Sequence changes in a minibinder against a PD-(D/E)XK nuclease superfamily protein

The target is a bacterial protein of the PD-(D/E)XK nuclease superfamily.

Target sequence: MTDYQEFLLIFFNEAKAKFFQKEKRNILSGVSERNLCGRLSIYLETLLEKYELENYYSDPEYNRKQNERVKTILDENMEVVTINCDLIVHSRGERMDSDNLIAIEMKKSNRPEAEKISDKLRLRALTKASYDGIWSYDGKAHPEHVCGYQLGIYIEINNDDMNYLIEGFISGEKVFDTIEFF

Starting binder sequence: MKSREELEELLKMALKKFGEESLQKFLKAIEDMSNEEVEEYIKEFLEDFRPIYTKEEFEKIKNAL

In silico complex, binder last:
């Protein structure tokens, strides 16, 4: 891990700790993964200033055009394509040299294993550099707008055991995992 | 209708960029799924991961489904 990736992990871990501390009842009540991602995004957003992450944003379910910037490539039909994940921390294209910081997938432990594997494969793809096997139909769009996240985080929440699994991804590979109680 | 072997070959093509370990985990994960469920899953995977494929790779897999 680079020093910057370690910094981003510290930022994420503080948001995660606040999320599990303050949202424990909400988590145990069985609300949707979408609801929980929305809550986590709030804790990430509120910490951006503390971590001096100016002009970065926490955006759940980011696959819609915002601020006239689109994280896509075009296919042969000139249709927009992207890899979507549950939650991202990024500059919405305002910082072209360091746009994509953190990609996050959240899953409840009782979901099908194939869905969990796909989430982790998505994080591997999103954390790859733009020239490492990703390219556009027309050869002009740079894949770094679709990938190049510094850190990928998979969160699996187990309400029965009151714990969660965190798996971390860097440059297309899993680099750590941990289980914590909440 | 495709056989399980044909579907597993398509899955191998779709997962080529992720390596053999990922393929084996996925093959285990689909053991309890019907062939129809696996085929639909591969279609969804292919579309969700469109940007990781060249045009040739994507079309080869899509046309075989």
């Amino acid at each position: 891990m680079t020093d910057y990736q370690e910094f981003l992990l510290i930022f994420f871990n503080e948001a995660k700790a606040k999320f599990f501390q303050k949202e424990k009842r909400n988590i145990l009540s069985g609300v949707s993964e979408r609801n929980l991602c929305g809550r986590l995004s709030i804790y990430l957003e509120t910490l951006l200033e503390k971590y001096e992450l100016e002009n970065y944003y926490s955006d759940p379910e980011y696959n819609r055009k915002q601020n006239e910037r689109v994280k896509t490539i075009l296919d042969e039909n000139m249709e927009v394509v992207t890899i979507n994940c549950d939650l991202i921390v990024h500059s919405r294209g305002e910082r072209m040299d360091s746009d994509n910081l953190i990609a996050i997938e959240m899953k409840k432990s009782n979901r099908p294993e194939a869905e969990k594997i796909s989430d982790k494969l998505r994080l591997r793809a999103l954390t790859k550099a733009s020239y490492d096997g990703i390219w556009s139909y027309d050869g002009k769009a740079h894949p770094e707008h679709v990938c190049g996240y510094q850190l990928g985080i998979y969160i699996e929440i187990n309400n029965d055991d009151m714990n969660y699994l965190i798996e971390g991804f860097i440059s297309g590979e899993k680099v750590f995992d941990t289980i914590e109680f909440f | 209708m495709k056989s399980r072997e044909e579907l597993e070959e398509l899955l191998k093509m779709a997962l080529k960029k992720f390596g053999e370990e990922s393929l084996q985990k996925f093959l285990k994960a689909i053991e309890d799924m019907s062939n129809e469920e696996v085929e639909e899953y591969i279609k969804e995977f292919l579309e969700d991961f469109r940007p990781i494929y060249t045009k040739e790779e994507f079309e080869k897999i899509k046309n075989a489904l």

All structures and binding effects described here are computational predictions, and none was measured experimentally.

Step 1. The binder changes F49→H and K55→E are together predicted to be severely damaging. In the starting design, which remains the reference, F49 lies against target L121 and R122, and K55 forms a salt bridge with target E76. The variant cannot be placed reliably on the target. Histidine plausibly offers too little nonpolar surface, and glutamate would face a like charge, but the two effects cannot be separated.

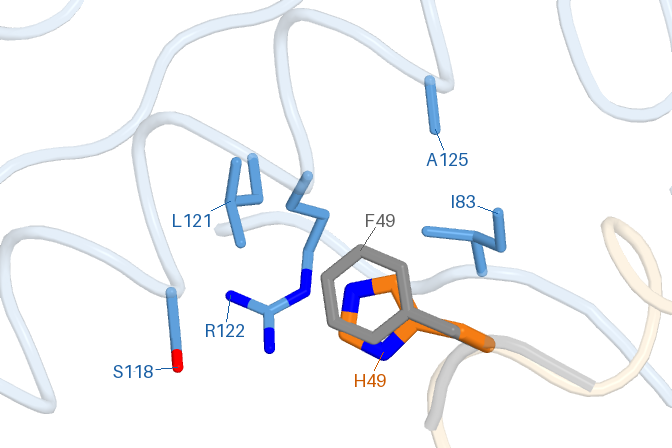
F49→H laid onto the reference pose near target L121, R122 and A125, with the old side chain gray, the new one orange and target residues blue. Dashes in these pictures mark polar contacts in a single prediction; some don't hold up in repeat predictions, and the text doesn't count them.

Step 2. Combining F45→Y with Y53→D is computed to be highly unfavorable, and the reference stands. Binder F45 rests on target L121, while binder Y53 only grazes target W135. No dependable pose emerges for the variant. A hydroxyl may be costly to bury against leucine, although the new charge at position 53 could also be responsible.

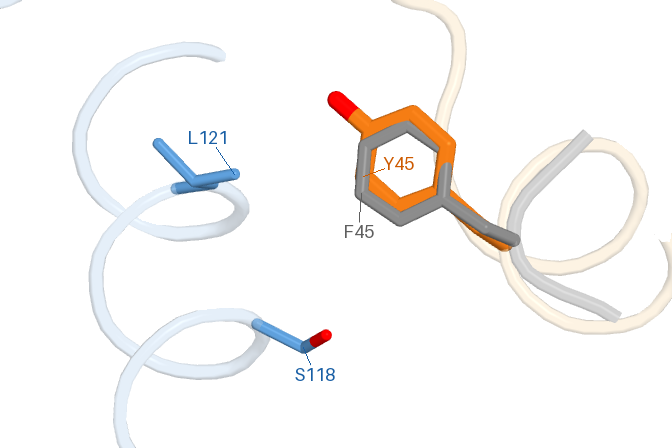
F45→Y superimposed on the reference pose, with target S118 and L121.

Step 3. The single change K17→F is predicted to be advantageous, and the variant becomes the reference. The lysine, in the first helix, has only marginal contact with target K128, and the phenylalanine finds no consistent partner. Elsewhere, binder L15 gains contact with target L121, and binder P51 loses target I73. Removing a positive charge near K128 may help, but the contacts do not clearly explain the gain.

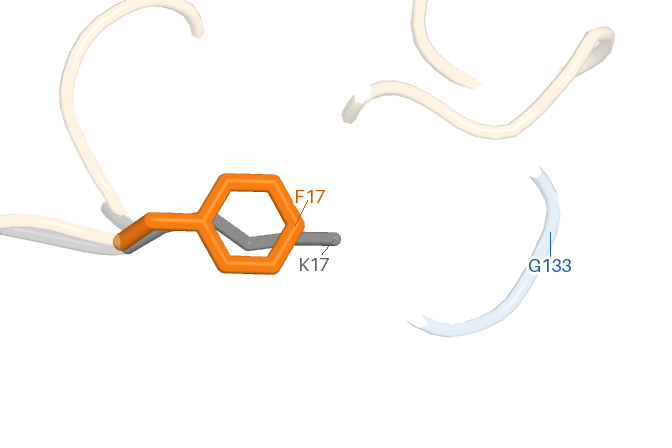
K17→F, shown with target G133.

Step 4. P51→A is predicted to be tolerated, with essentially no change in binding, and is not carried forward. The proline, in the third helix, sits against target V81, T82, I83 and V146. Alanine meets target W135 instead, while binder K55 picks up packing and a salt bridge with target E76. These contacts may compensate for leaving the largely nonpolar patch that the proline ring covers.

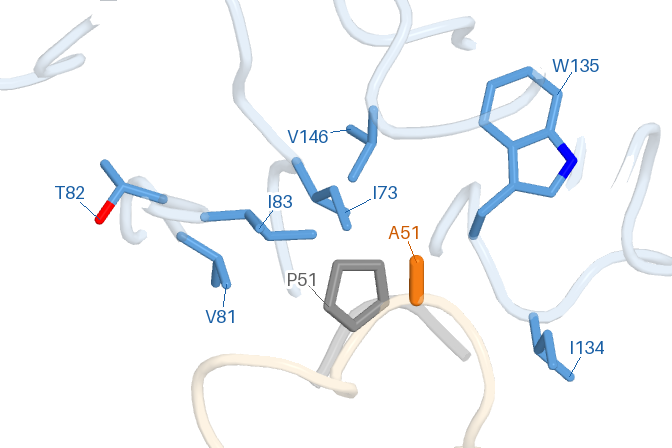
P51→A among target V81, T82, I83, W135 and V146.

Step 5. F18→Y is predicted to diminish binding sharply, so phenylalanine stays. In the reference, F18 reaches from the first helix to target L121, R124 and A125 and also makes a backbone hydrogen bond to R124. With tyrosine, the position of the binder becomes uncertain. Because the only addition is a hydroxyl, the likely inference is that this site lacks either the room or a polar partner for it.

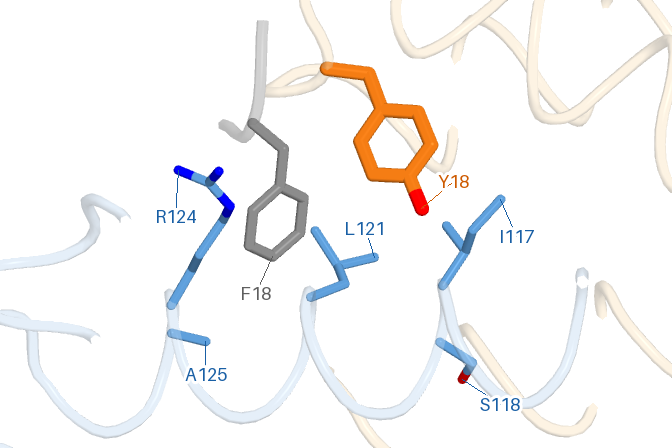
F18→Y beside target I117, L121, R124 and A125.

Step 6. K25→L and F26→M, neighbors in the second helix, are jointly predicted to boost binding, and both enter the reference. Their own contacts are unaltered: position 25 brushes target I117, and position 26 lies on target A114 and I117. Elsewhere, binder F17 now meets target K128, and binder Y41 recovers the hydrogen bonds to target S118 and the A114 backbone seen in the starting design. Against this, binder L15 loses target L121, binder F49 loses target A125, and binder F18 loses its backbone hydrogen bond. Flexible methionine and uncharged leucine may let the helix settle differently on this nonpolar surface, but neither can be credited alone.

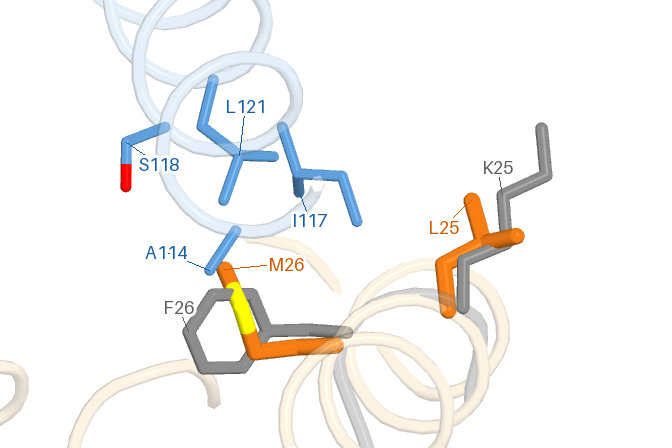
K25→L and F26→M, with target A114, I117, S118 and L121.

Step 7. The pair F18→E and P51→A is computed to be strongly unfavorable and is discarded. Glutamate keeps target L121 but gives up R124 and A125. Of the proline's current target partners, V81, T82, I83 and Y131, alanine retains only I83, and binder F17 also parts from target K128. Since P51→A is tolerated in step 4, albeit in an earlier reference, the likelier cause is the replacement of an aromatic ring by a carboxylate against leucine.

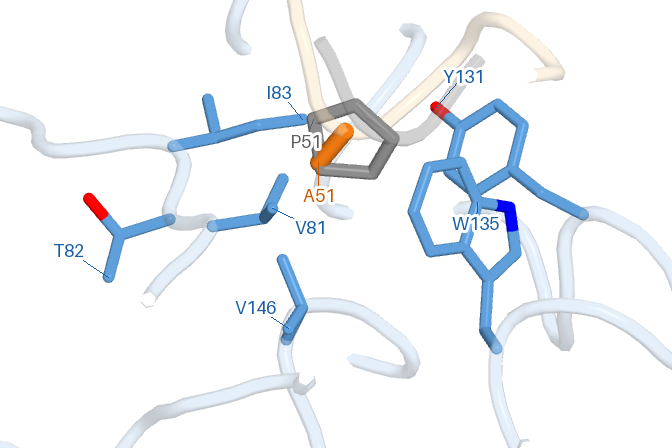
P51→A, shown with target V81, T82, I83 and Y131.

Step 8. F49→K together with K55→E is predicted to be very damaging, leaving the reference as it is. The changes remove the ring that covers target L121 and R122 and the lysine that pairs with target E76, and no trustworthy arrangement of the complex results. Each could introduce repulsion, K49 with target R122 and E55 with target E76. As step 1 shares K55→E, neither step isolates position 49.

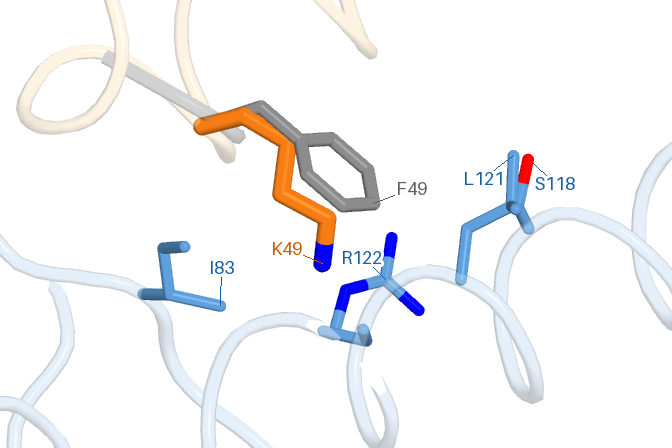
F49→K laid onto the reference pose, with target I83, S118, L121 and R122.

Step 9. M33→W with Y41→F is computed to be favorable, and this variant becomes the reference. Methionine, in a binder loop, scarcely reaches target A114, whereas the larger tryptophan packs against it. Phenylalanine at position 41 keeps its own contact with A114 but cannot make the hydrogen bonds to that residue's backbone and to target S118. Those bonds therefore appear dispensable in this combination. Fuller nonpolar enclosure of the small alanine may account for the gain, though the share of each change is unknown.

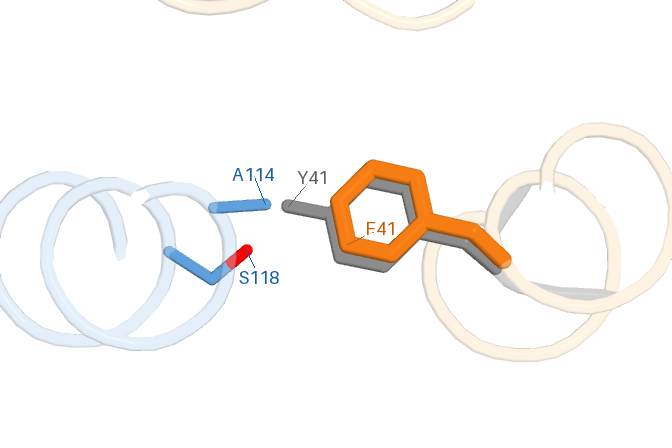
Y41→F next to target A114 and S118.

Step 10. Introducing F49→V and Y53→R is predicted to diminish binding greatly, and neither is kept. Valine still touches target R122 but no longer reaches L121. Arginine retains the tyrosine's faint contact with target I134 but not that with W135. Binder F17 loses target K128 and Y131, and binder P51 also loses Y131. New contacts, from binder F41 to target S118 and from binder D48 to target N84 and R122, evidently do not compensate. Nonpolar character alone may be insufficient at position 49 without the reach of a ring, although the arginine could also disturb the fit.

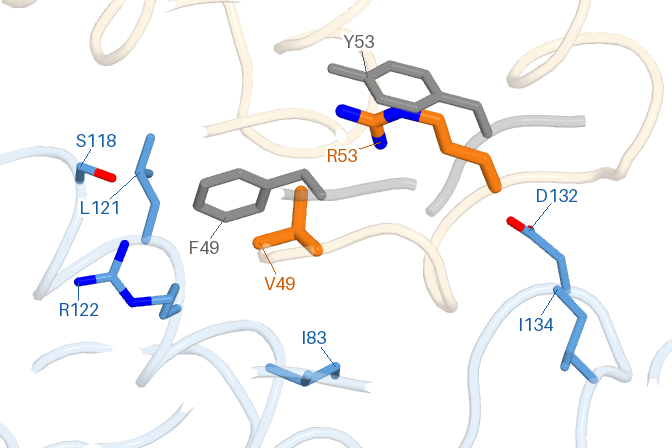
F49→V and Y53→R, with target L121, R122, D132 and I134.

Step 11. F18→A and F49→D in combination are predicted to be severely damaging, and the reference is retained. Both phenylalanines bear on target L121, with F18 also covering target R124 and A125, and F49 target R122. The variant has no well-defined binding mode. Alanine presumably leaves a cavity, and aspartate brings a charge to the leucine, costs that any attraction to R122 seems unable to repay.

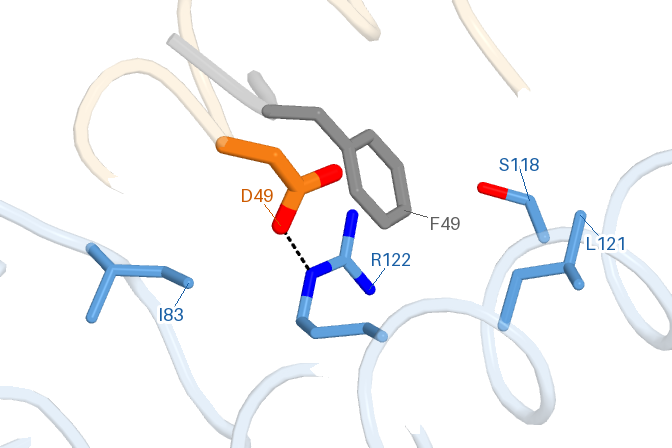
F49→D near target I83, S118, L121 and R122.

Step 12. The changes L25→F and D48→Q are computed to be highly unfavorable and are not adopted. In the reference, L25 lightly touches target I117, and D48 forms a salt bridge with target R122. The variant's placement is too uncertain for new contacts to be read. Neutral glutamine cannot preserve the charge pairing, which is a plausible cost, but the bulkier residue at position 25 may matter as much.

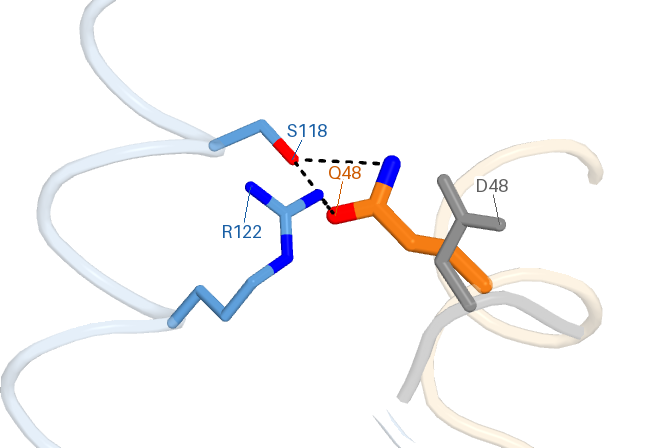
D48→Q, shown with target S118 and R122.

Step 13. Pairing L25→F with E56→D is predicted to diminish binding steeply, so the reference holds. Binder E56 has no persistent target contact, L25 only skims target I117, and the variant again lacks a reliable pose. Since aspartate preserves the charge at position 56, suspicion falls on the phenylalanine, whose rigid ring may not fit at the interface edge. That reading is unproven, but it weakens the case for blaming D48→Q in step 12.

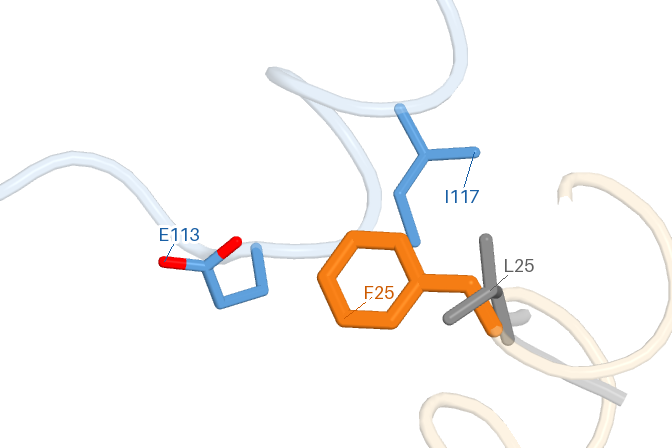
L25→F beside target E113 and I117.

Step 14. F18→I with T54→F is predicted to be strongly damaging, and both are dropped. Isoleucine holds target L121 but not R124 or A125, and binder position 54 shifts from target I134 to G133. The hydrogen bond from binder S22 to target R124 disappears, binder F41 leaves target A114, and binder P51 exchanges target Y131 for V146. In line with the other replacements of F18, a branched aliphatic chain seems a poor substitute for the flat ring, though T54→F may contribute.

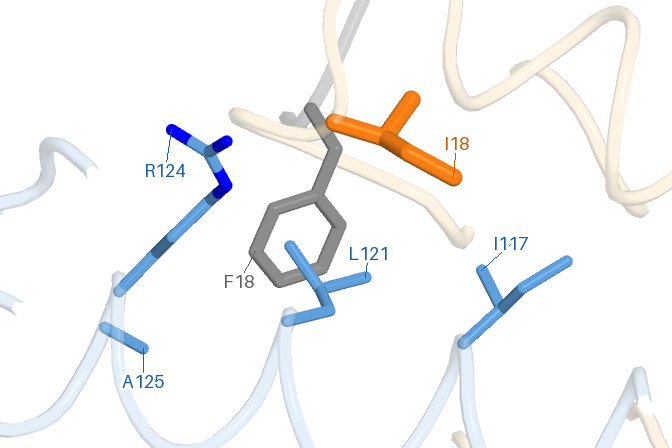
F18→I among target I117, L121, R124 and A125.

Step 15. L15→F and P51→G are together computed to be unfavorable, and the reference is unchanged. Phenylalanine turns a marginal contact with target L121 into real packing. Glycine, however, gives up the proline's hold on target V81, T82, I83 and Y131, leaving only glancing contacts with V81, I134 and W135. Binder F41 also loses target A114. The missing ring and a more flexible backbone may outweigh anything gained at position 15.

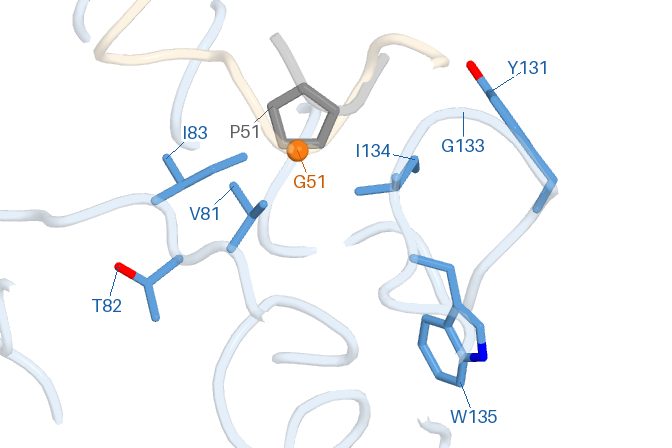
P51→G, with target V81, T82, I83, Y131, I134 and W135.

Step 16. A29→G combined with P51→Q is predicted to be very damaging and is not carried forward. The alanine fits against target E113 and A114, whereas glycine merely grazes these and I117. Glutamine keeps target V81, I83 and Y131 and trades T82 for V146. Glycine may weaken both the packing and the second helix, and a polar amide may suit the nonpolar patch poorly, but this step cannot distinguish the two explanations.

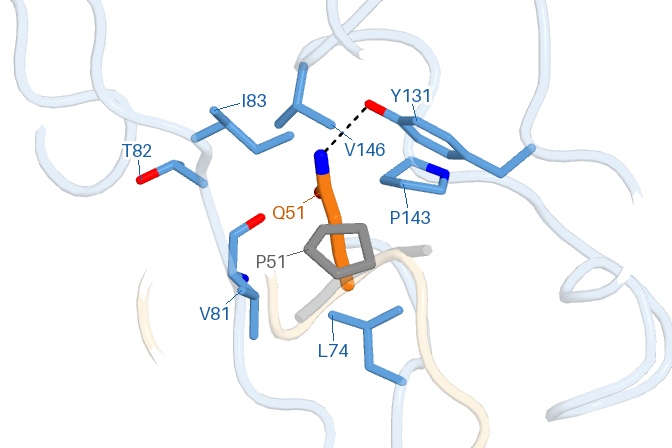
P51→Q near target V81, T82, I83, Y131 and V146.

The best design overall is the reference established in step 9, carrying K17→F, K25→L, F26→M, M33→W and Y41→F. It is computed to be far more favorable than the starting design, and its interface is predicted with confidence.

Final binder sequence: MKSREELEELLKMALKFFGEESLQLMLKAIEDWSNEEVEEFIKEFLEDFRPIYTKEEFEKIKNAL

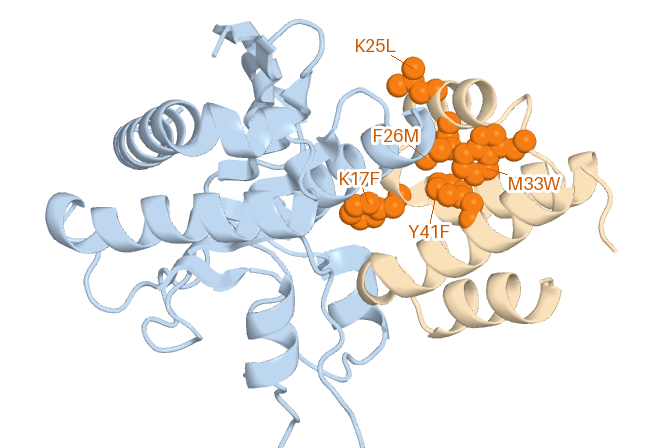
The whole final complex, with the target pale blue, the binder pale orange and the side chains that differ from the start as orange spheres.

The predictions favor a binder that surrounds target L121 with phenylalanines at positions 18, 45 and 49. The evidence is firmest at position 18, where even tyrosine alone is severely damaging, while positions 45 and 49 are altered only alongside other changes. Beside this core, binder S22 hydrogen-bonds to target R124 and binder D48 pairs with target R122, suggesting a small polar residue and an acid respectively, though neither is tested alone.

Around target A114 and I117, the favored binder surface is nonpolar, with L25, M26, A29, W33 and F41, and it can do without a hydroxyl at position 41. On the target loops, binder P51 covers V81, T82, I83 and Y131, with alanine tolerated in an earlier reference. Binder F17, the one improvement isolated by a single change, ultimately lies against target K128, Y131 and I134. The predictions argue against shrinking the core rings or adding polarity or charge to them. More tentatively, because the evidence comes from paired changes, they also disfavor phenylalanine at binder position 25, glycine at 29 or 51, glutamine at 51, and an acid at 55 facing target E76.